Biochemist: The target is the phage XkdN-like tail assembly chaperone from Thermoactinomycetaceae: MASKLRDKIASIKDIKEEKLHVPEWDVELLIKALTGAERNKILTAAVTKDGKADMDKMYPNLIIAACYDPETGERVFEPTDREMLLNKSSSAIERIAQKVIQLSGMDGLADKEKNS

The starting design is an 87-residue minibinder: SEEIEEKIRELFKEIARLLLESLKKVDKAKDKKTKQQIVQEFMSKAQPIMEEIEELLKKVDNEELKQQFNDLRFVVRLFYFWVQRDN

Here is the predicted structure of the unmutated complex.
């Protein structure tokens, strides 16, 4: 039997999100912070045993996981869209990916870049 | 020198080993405190290795290795801060 407290917690929206305008496409996206599981999966897939990080794999995966339609609340992209995203403007992809990273807990990393 | 570049590549592999092992541990961990401890332990081992790579890279003229290091360091920092700052 579920607790009223459990039901209340399940209904609370505690994932950070922010609208982002993408000028290159003239669209507005709803960007949501990634869960720990999503982040862990994306990082694991990006790194080889030789210590190479594949940014062409990482950035599209971030975008697919985090981009939502602000009007419907549904995901904009699917995993099969990775190749299409690789063929889009680098400035648009980087803008979106950086927002995903920022919302997902990168405040400390941003501060280090300012201090460097 | 070819010996220095071989050493850098060995250090890349060691960081990758530590990182991938720590990602698996975080995936299995059941609470935030344990995840943060795993990441802190990872960084304590990885940070000296990254510093050594940085010093060795100053002694070689190899843009591919420098780019590989920059990309790997970026992923290491993402892992550390995402787990450390996960509220």
């Amino acid at each position: 039997m579920a607790s009223k407290l459990r039901d209340k917690i399940a209904s609370i929206k505690d994932i950070k999100e922010e609208k982002l305008h993408v000028p290159e496409w003239d669209v507005e996206l709803l960007i949501k912070a990634l869960t720990g599981a999503e982040r862990n999966k994306i990082l694991t897939a990006a790194v080889t045993k030789d210590g190479k990080a594949d940014m062409d794999k990482m950035y599209p995966n971030l975008i697919i996981a985090a981009c939502y339609d602000p009007e419907t609340g549904e995901r904009v992209f699917e995993p099969t869209d990775r190749e299409m995203l690789l063929n889009k403007s680098s400035s648009a992809i980087e803008r979106i990916a950086q927002k995903v990273i920022q919302l997902s807990g990168m405040d400390g990393l941003a501060d280090k870049e300012k201090n460097s | 020198s070819e010996e220095i570049e071989e050493k850098i590549r060995e250090l890349f592999k060691e960081i990758a080993r530590l990182l991938l092992e720590s990602l698996k541990k975080v995936d299995k961990a059941k609470d935030k405190k344990t995840k943060q401890q795993i990441v802190q332990e990872f960084m304590s081992k990885a940070q000296p290795i990254m510093e050594e790579i940085e010093e060795l890279l100053k002694k070689v003229d190899n843009e591919e290795l420098k780019q590989q290091f920059n990309d790997l360091r970026f992923v290491v920092r993402l892992f550390y801060f995402w787990v450390q700052r996960d509220n």

How does it sit?

Structural biologist: From its first helix, Leu19, Leu20 and Leu23 cover the target between Asn40 and Lys49. From its third, Phe74, Leu78 and Trp82 share a hydrophobic patch including target Leu43, Met58 and Ile101. Binder Gln68 hydrogen-bonds to a target loop, and binder Asp86 pairs with target Arg39. All structures and binding changes here are computed, not measured.

Biochemist: Each step modifies the best binder so far, the template. Would phenylalanine in place of Leu20, asparagine in place of Gln68 and alanine in place of Val75 be a step backward?

Structural biologist: Yes, predicted binding worsens greatly. Phe20 reaches more of the target loop, but Asn68 trades a backbone hydrogen bond from target Asp50 to Ala53, and Ala75 only grazes target Val47. The binder shifts, and no single replacement can be blamed.

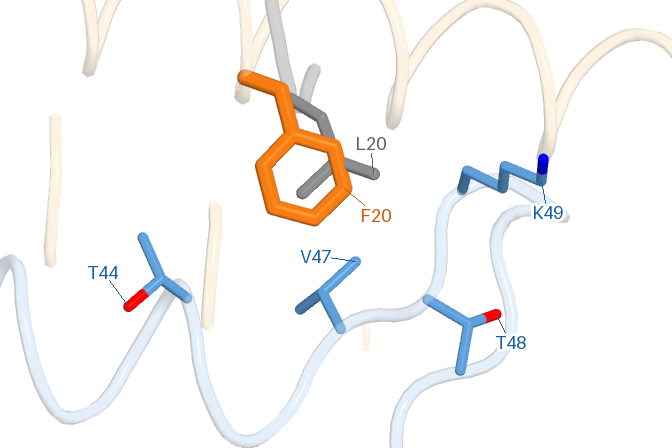
Phenylalanine (orange) in place of Leu20 (gray), with target Thr44, Val47, Thr48 and Lys49 (blue). Each close-up shows one of several predicted models, with close polar atoms joined by dashes; the text counts only contacts that most of the models share.

Biochemist: Is the variant with proline in place of Ala16 worse at binding than the template?

Structural biologist: Yes, far worse in the prediction. Alanine touches target Lys49; proline adds target Val47, Thr48 and Gly51. However, proline lacks a backbone amide hydrogen and may distort the first helix or crowd the loop.

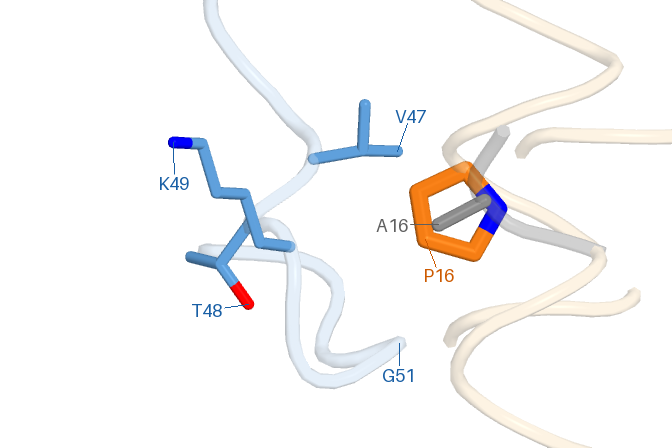
Proline in place of Ala16, with target Val47 to Lys49 and Gly51.

Biochemist: Tell me what arginine in place of Lys13 and methionines in place of Phe74 and Phe81 do to affinity.

Structural biologist: They leave predicted affinity about unchanged. Arg13 still meets target Asp50, Met74 keeps target Met55 while exchanging Met58 and Ile101 for Tyr59, and Met81 moves to target Met106. Flexible hydrophobic chains apparently substitute for the rings.

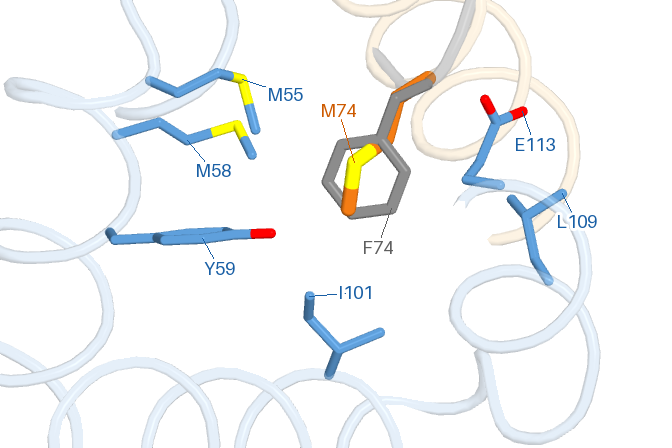
Methionine in place of Phe74, with target Met55, Met58, Tyr59 and Ile101.

Biochemist: Tighter or looser with asparagine in place of Leu78?

Structural biologist: Much looser, as modelled. Leucine spans target Leu43, Met58, Ile101 and Met106, while asparagine retains only Met106. A polar amide probably suits this greasy patch poorly.

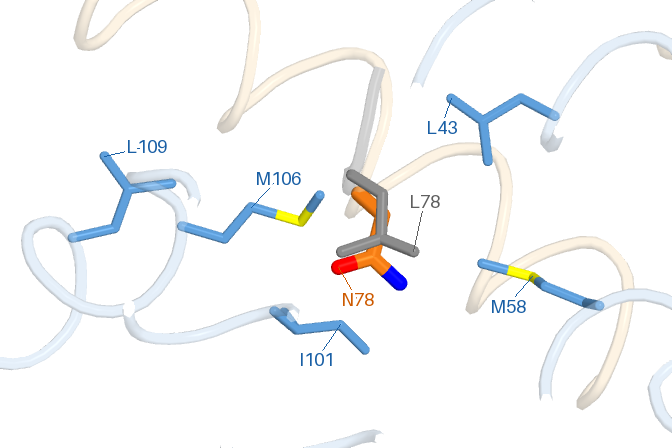
Asparagine in place of Leu78, with target Leu43, Met58, Ile101 and Met106.

Biochemist: Would alanine in place of Val26 be a setback?

Structural biologist: No, the prediction is more like standing still. Either side chain only brushes target Asn40, so there is presumably little to lose.

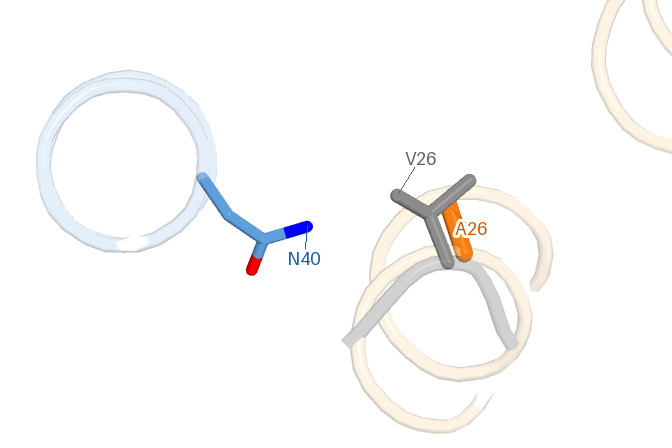
Alanine in place of Val26, with target Asn40.

Biochemist: Is binding worse with threonine in place of Val75, tyrosine in place of Leu78 and glutamine in place of Phe81?

Structural biologist: Yes, it is predicted to be worse. Position 75 moves from target Val47 to Met58, Tyr78 reaches target Leu62 and Val100 but leaves Met58 and Met106, and Gln81 loses target Leu109 and Lys112. The pose changes, perhaps because this face becomes more polar and its centre bulkier.

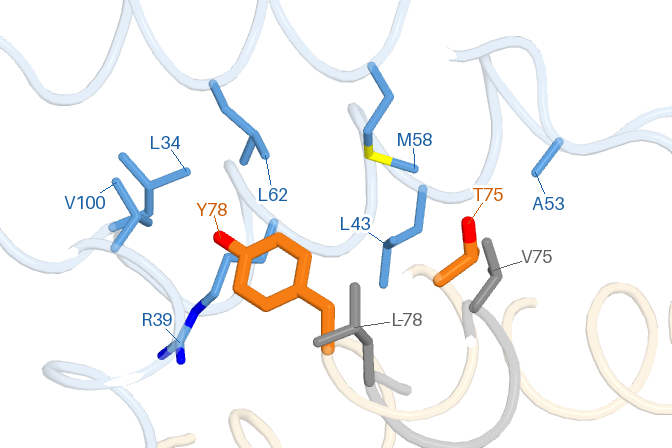
Tyrosine in place of Leu78 and threonine in place of Val75, with target Leu43, Met58 and Leu62.

Biochemist: What do glutamine in place of Ala16, histidine in place of Leu72 and tyrosine in place of Arg85 do to affinity?

Structural biologist: They lower predicted affinity sharply. Gln16 gains hydrogen bonds to the target loop, His72 slides from target Gly51 to Lys52, and position 85 stays peripheral. The binder moves and its Gln68 loses both loop hydrogen bonds, so the new bonds may come at the expense of the old.

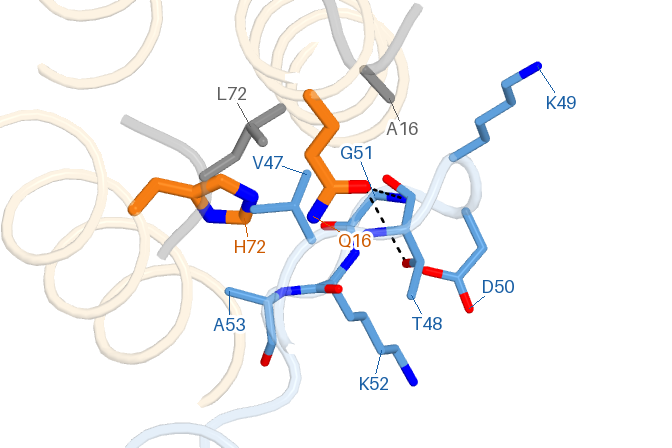
Glutamine in place of Ala16 and histidine in place of Leu72, with target Val47 to Ala53.

Biochemist: Tighter or looser with leucine in place of Phe12, glycine in place of Asp27 and tyrosine in place of Arg77?

Structural biologist: Tighter, by prediction, and this becomes the template. Positions 12 and 27 hardly touch the target before or after, and position 77 loses target Leu109. Binder Leu20 gains target Val47 as binder Val75 loses it. These contacts don't explain the improvement.

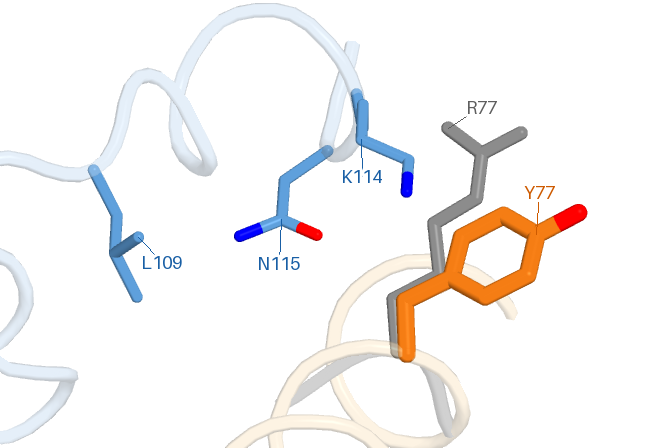
Tyrosine in place of Arg77, with target Leu109, Lys114 and Asn115.

Biochemist: Would glutamine in place of Ala16, alone, be a step backward?

Structural biologist: Yes, computed binding worsens. Alanine now just skims the target loop, whereas glutamine presses on it and hydrogen-bonds to its Gly51 backbone. As with proline, more contact doesn't help, suggesting limited room.

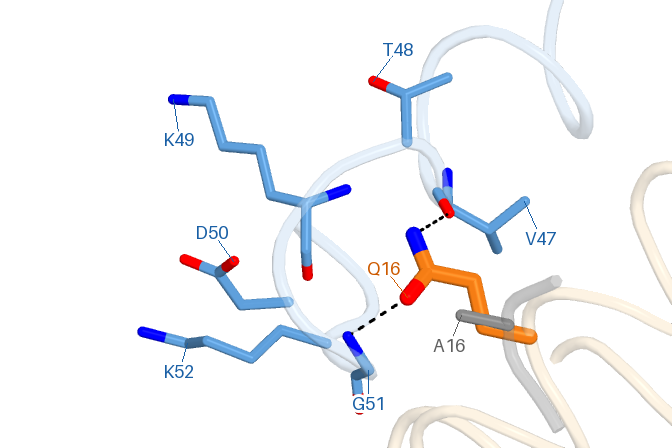
Glutamine in place of Ala16, with target Val47 to Lys52.

Biochemist: Is the variant with phenylalanine in place of Lys13, alanine in place of Asp71 and leucine in place of Tyr77 worse than the template?

Structural biologist: Yes, predicted binding is far worse. In the template, Lys13 meets target Asp50 and Asp71 meets target Met55. The variant cannot be placed reliably, so its contacts and the cause remain unknown.

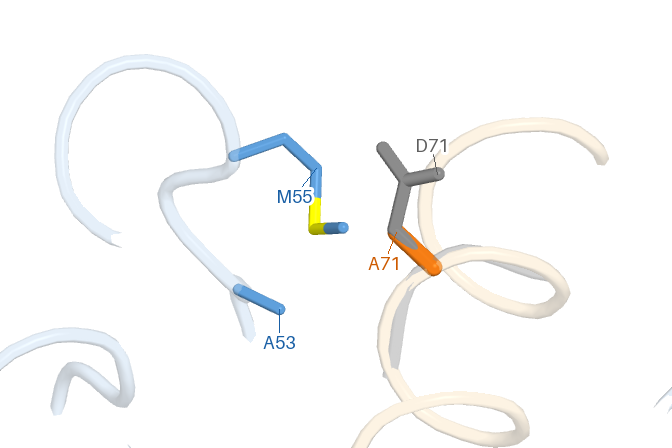
Alanine in place of Asp71, overlaid on the template's pose, with target Ala53 and Met55.

Biochemist: Tell me what phenylalanine in place of Ala16 does to affinity.

Structural biologist: It lowers expected affinity greatly. No trustworthy arrangement emerges, but a ring plausibly cannot fit where alanine faces the target loop.

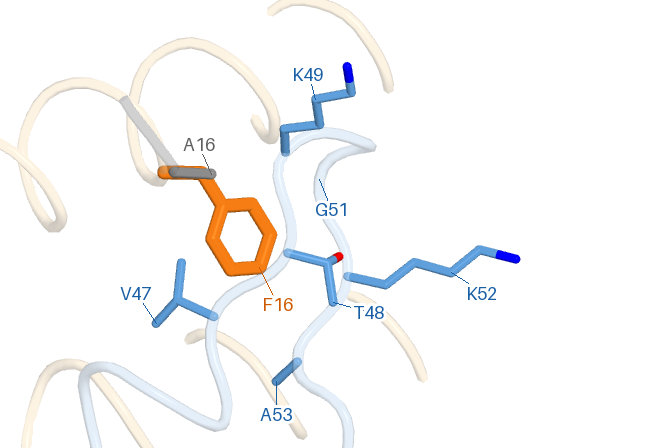
Phenylalanine in place of Ala16, with target Val47, Lys49 and Gly51.

Biochemist: Tighter or looser with glutamate in place of Lys13?

Structural biologist: Neither, really, in the prediction. Both rest against target Asp50, and tolerance of a reversed charge argues against an important ion pair.

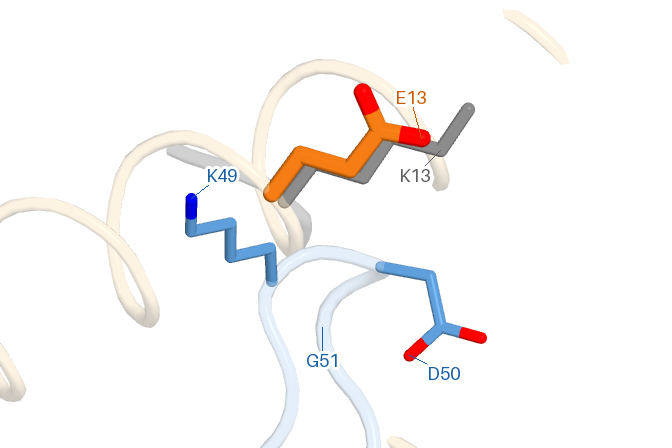
Glutamate in place of Lys13, with target Lys49, Asp50 and Gly51.

Biochemist: Would methionine in place of Arg73, arginine in place of Phe79 and leucine in place of Asn87 set the binder back?

Structural biologist: Yes, modelled binding worsens. Positions 73 and 87 make no lasting contact either way. Arg79 keeps phenylalanine's contact with target Leu43, and charge beside that hydrophobic residue may be costly, though this step doesn't isolate it.

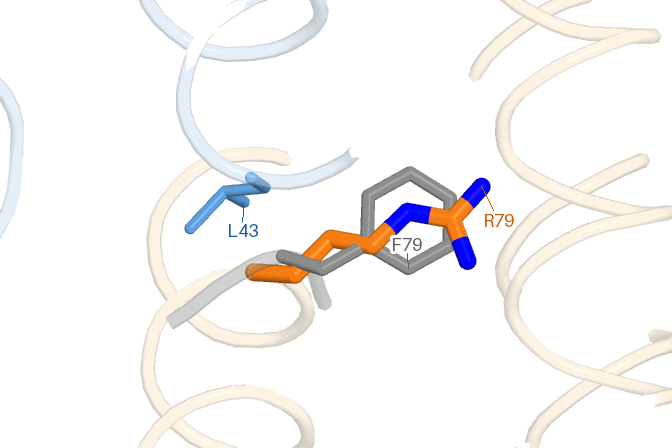
Arginine in place of Phe79, with target Leu43.

Biochemist: Is binding worse with leucine in place of Arg85?

Structural biologist: No, the predictions are comparable. Arginine, ending the third helix, lies against target Leu109; leucine merely grazes target Gly105 and Met106. The lost contact seems dispensable.

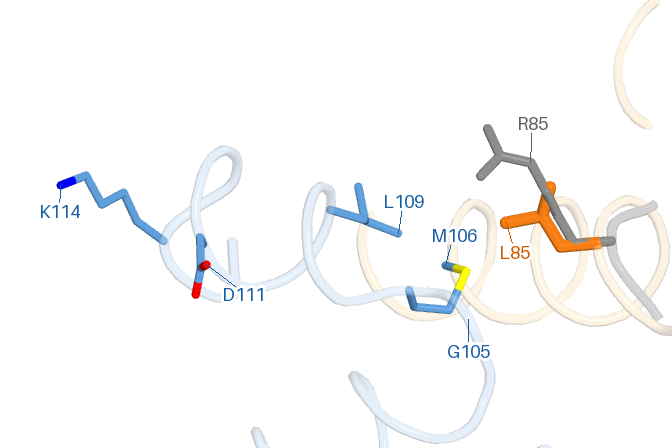
Leucine in place of Arg85, with target Gly105, Met106 and Leu109.

Biochemist: And what does glycine in place of Arg85 do to affinity?

Structural biologist: It leaves computed affinity about the same. Only a faint touch on target Gly105 remains, again suggesting that this template needs little from the side chain.

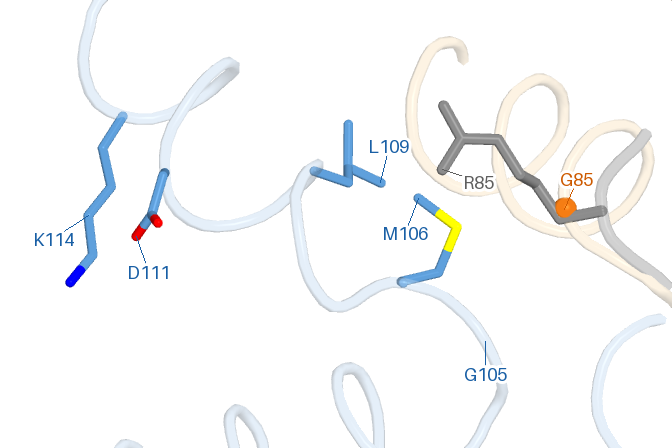
Glycine in place of Arg85, with target Gly105, Met106 and Leu109.

Biochemist: Tighter or looser with phenylalanine in place of Tyr77?

Structural biologist: Much the same, as predicted. Neither ring holds a steady target contact here, so the hydroxyl appears unimportant.

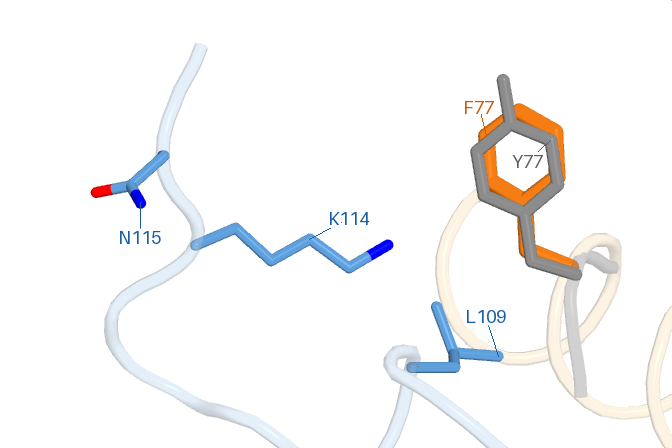
Phenylalanine in place of Tyr77, with target Leu109, Lys114 and Asn115.

Biochemist: Would glycine in place of Trp82 be a step backward?

Structural biologist: No, a predicted step forward, and it is kept. Tryptophan lies against target Arg39, Leu43, Ile101 and Ser104; glycine offers just a backbone hydrogen bond to that arginine. Meanwhile, binder Val75 and Leu78 regain target Val47 and Leu43, respectively. Removing bulk may let the third helix settle better.

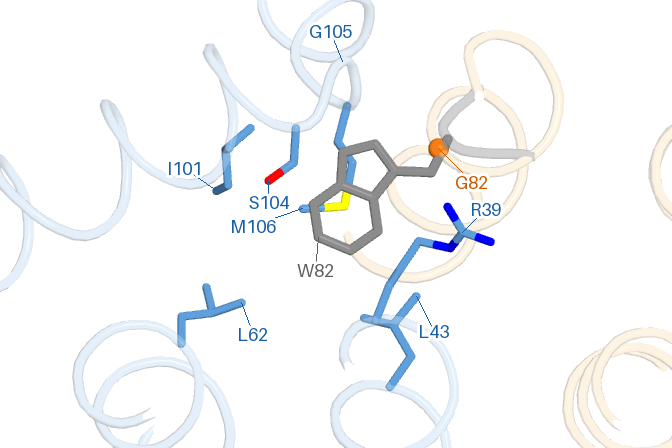
Glycine in place of Trp82, with target Arg39, Leu43, Ile101 and Ser104.

Biochemist: Which design is best overall?

Structural biologist: That one, carrying Leu12, Gly27, Tyr77 and Gly82. It has a confidently modelled interface and is predicted to bind far better than the start: SEEIEEKIRELLKEIARLLLESLKKVGKAKDKKTKQQIVQEFMSKAQPIMEEIEELLKKVDNEELKQQFNDLRFVVYLFYFGVQRDN

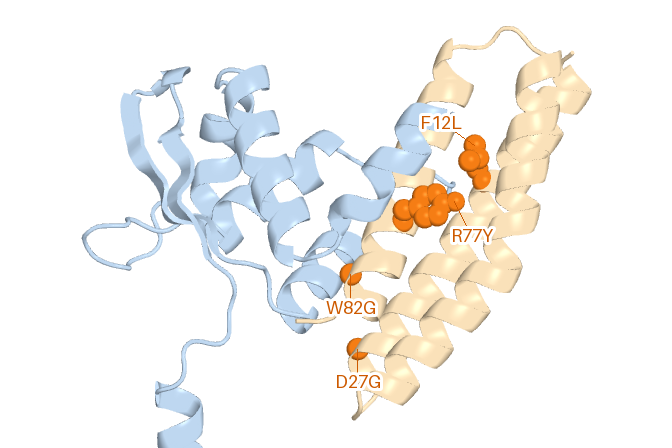
The final complex, with the target pale blue, the binder pale orange and changed side chains as orange spheres.

Biochemist: So what does this target want from a binder?

Structural biologist: The predictions favor a hydrophobic face across two helices. Binder Leu19, Leu20 and Leu23 cover target Leu43, Thr44 and Val47, while binder Phe74, Val75, Leu78 and Phe81 extend that cover to target Met55, Met58, Ile101 and Met106. Methionine appears acceptable at binder positions 74 and 81. Polar contacts frame this face: binder Gln68 bonds to the backbone of target Gly51, and binder Asp86 pairs with target Arg39.

They also favor small residues at two binder positions, alanine at 16 and glycine at 82, while 13, 26 and 85 tolerate some change. They disfavor bulk or proline at 16, a polar residue at 78 and, less certainly, charge at 79. Fit seems to matter more than added contact.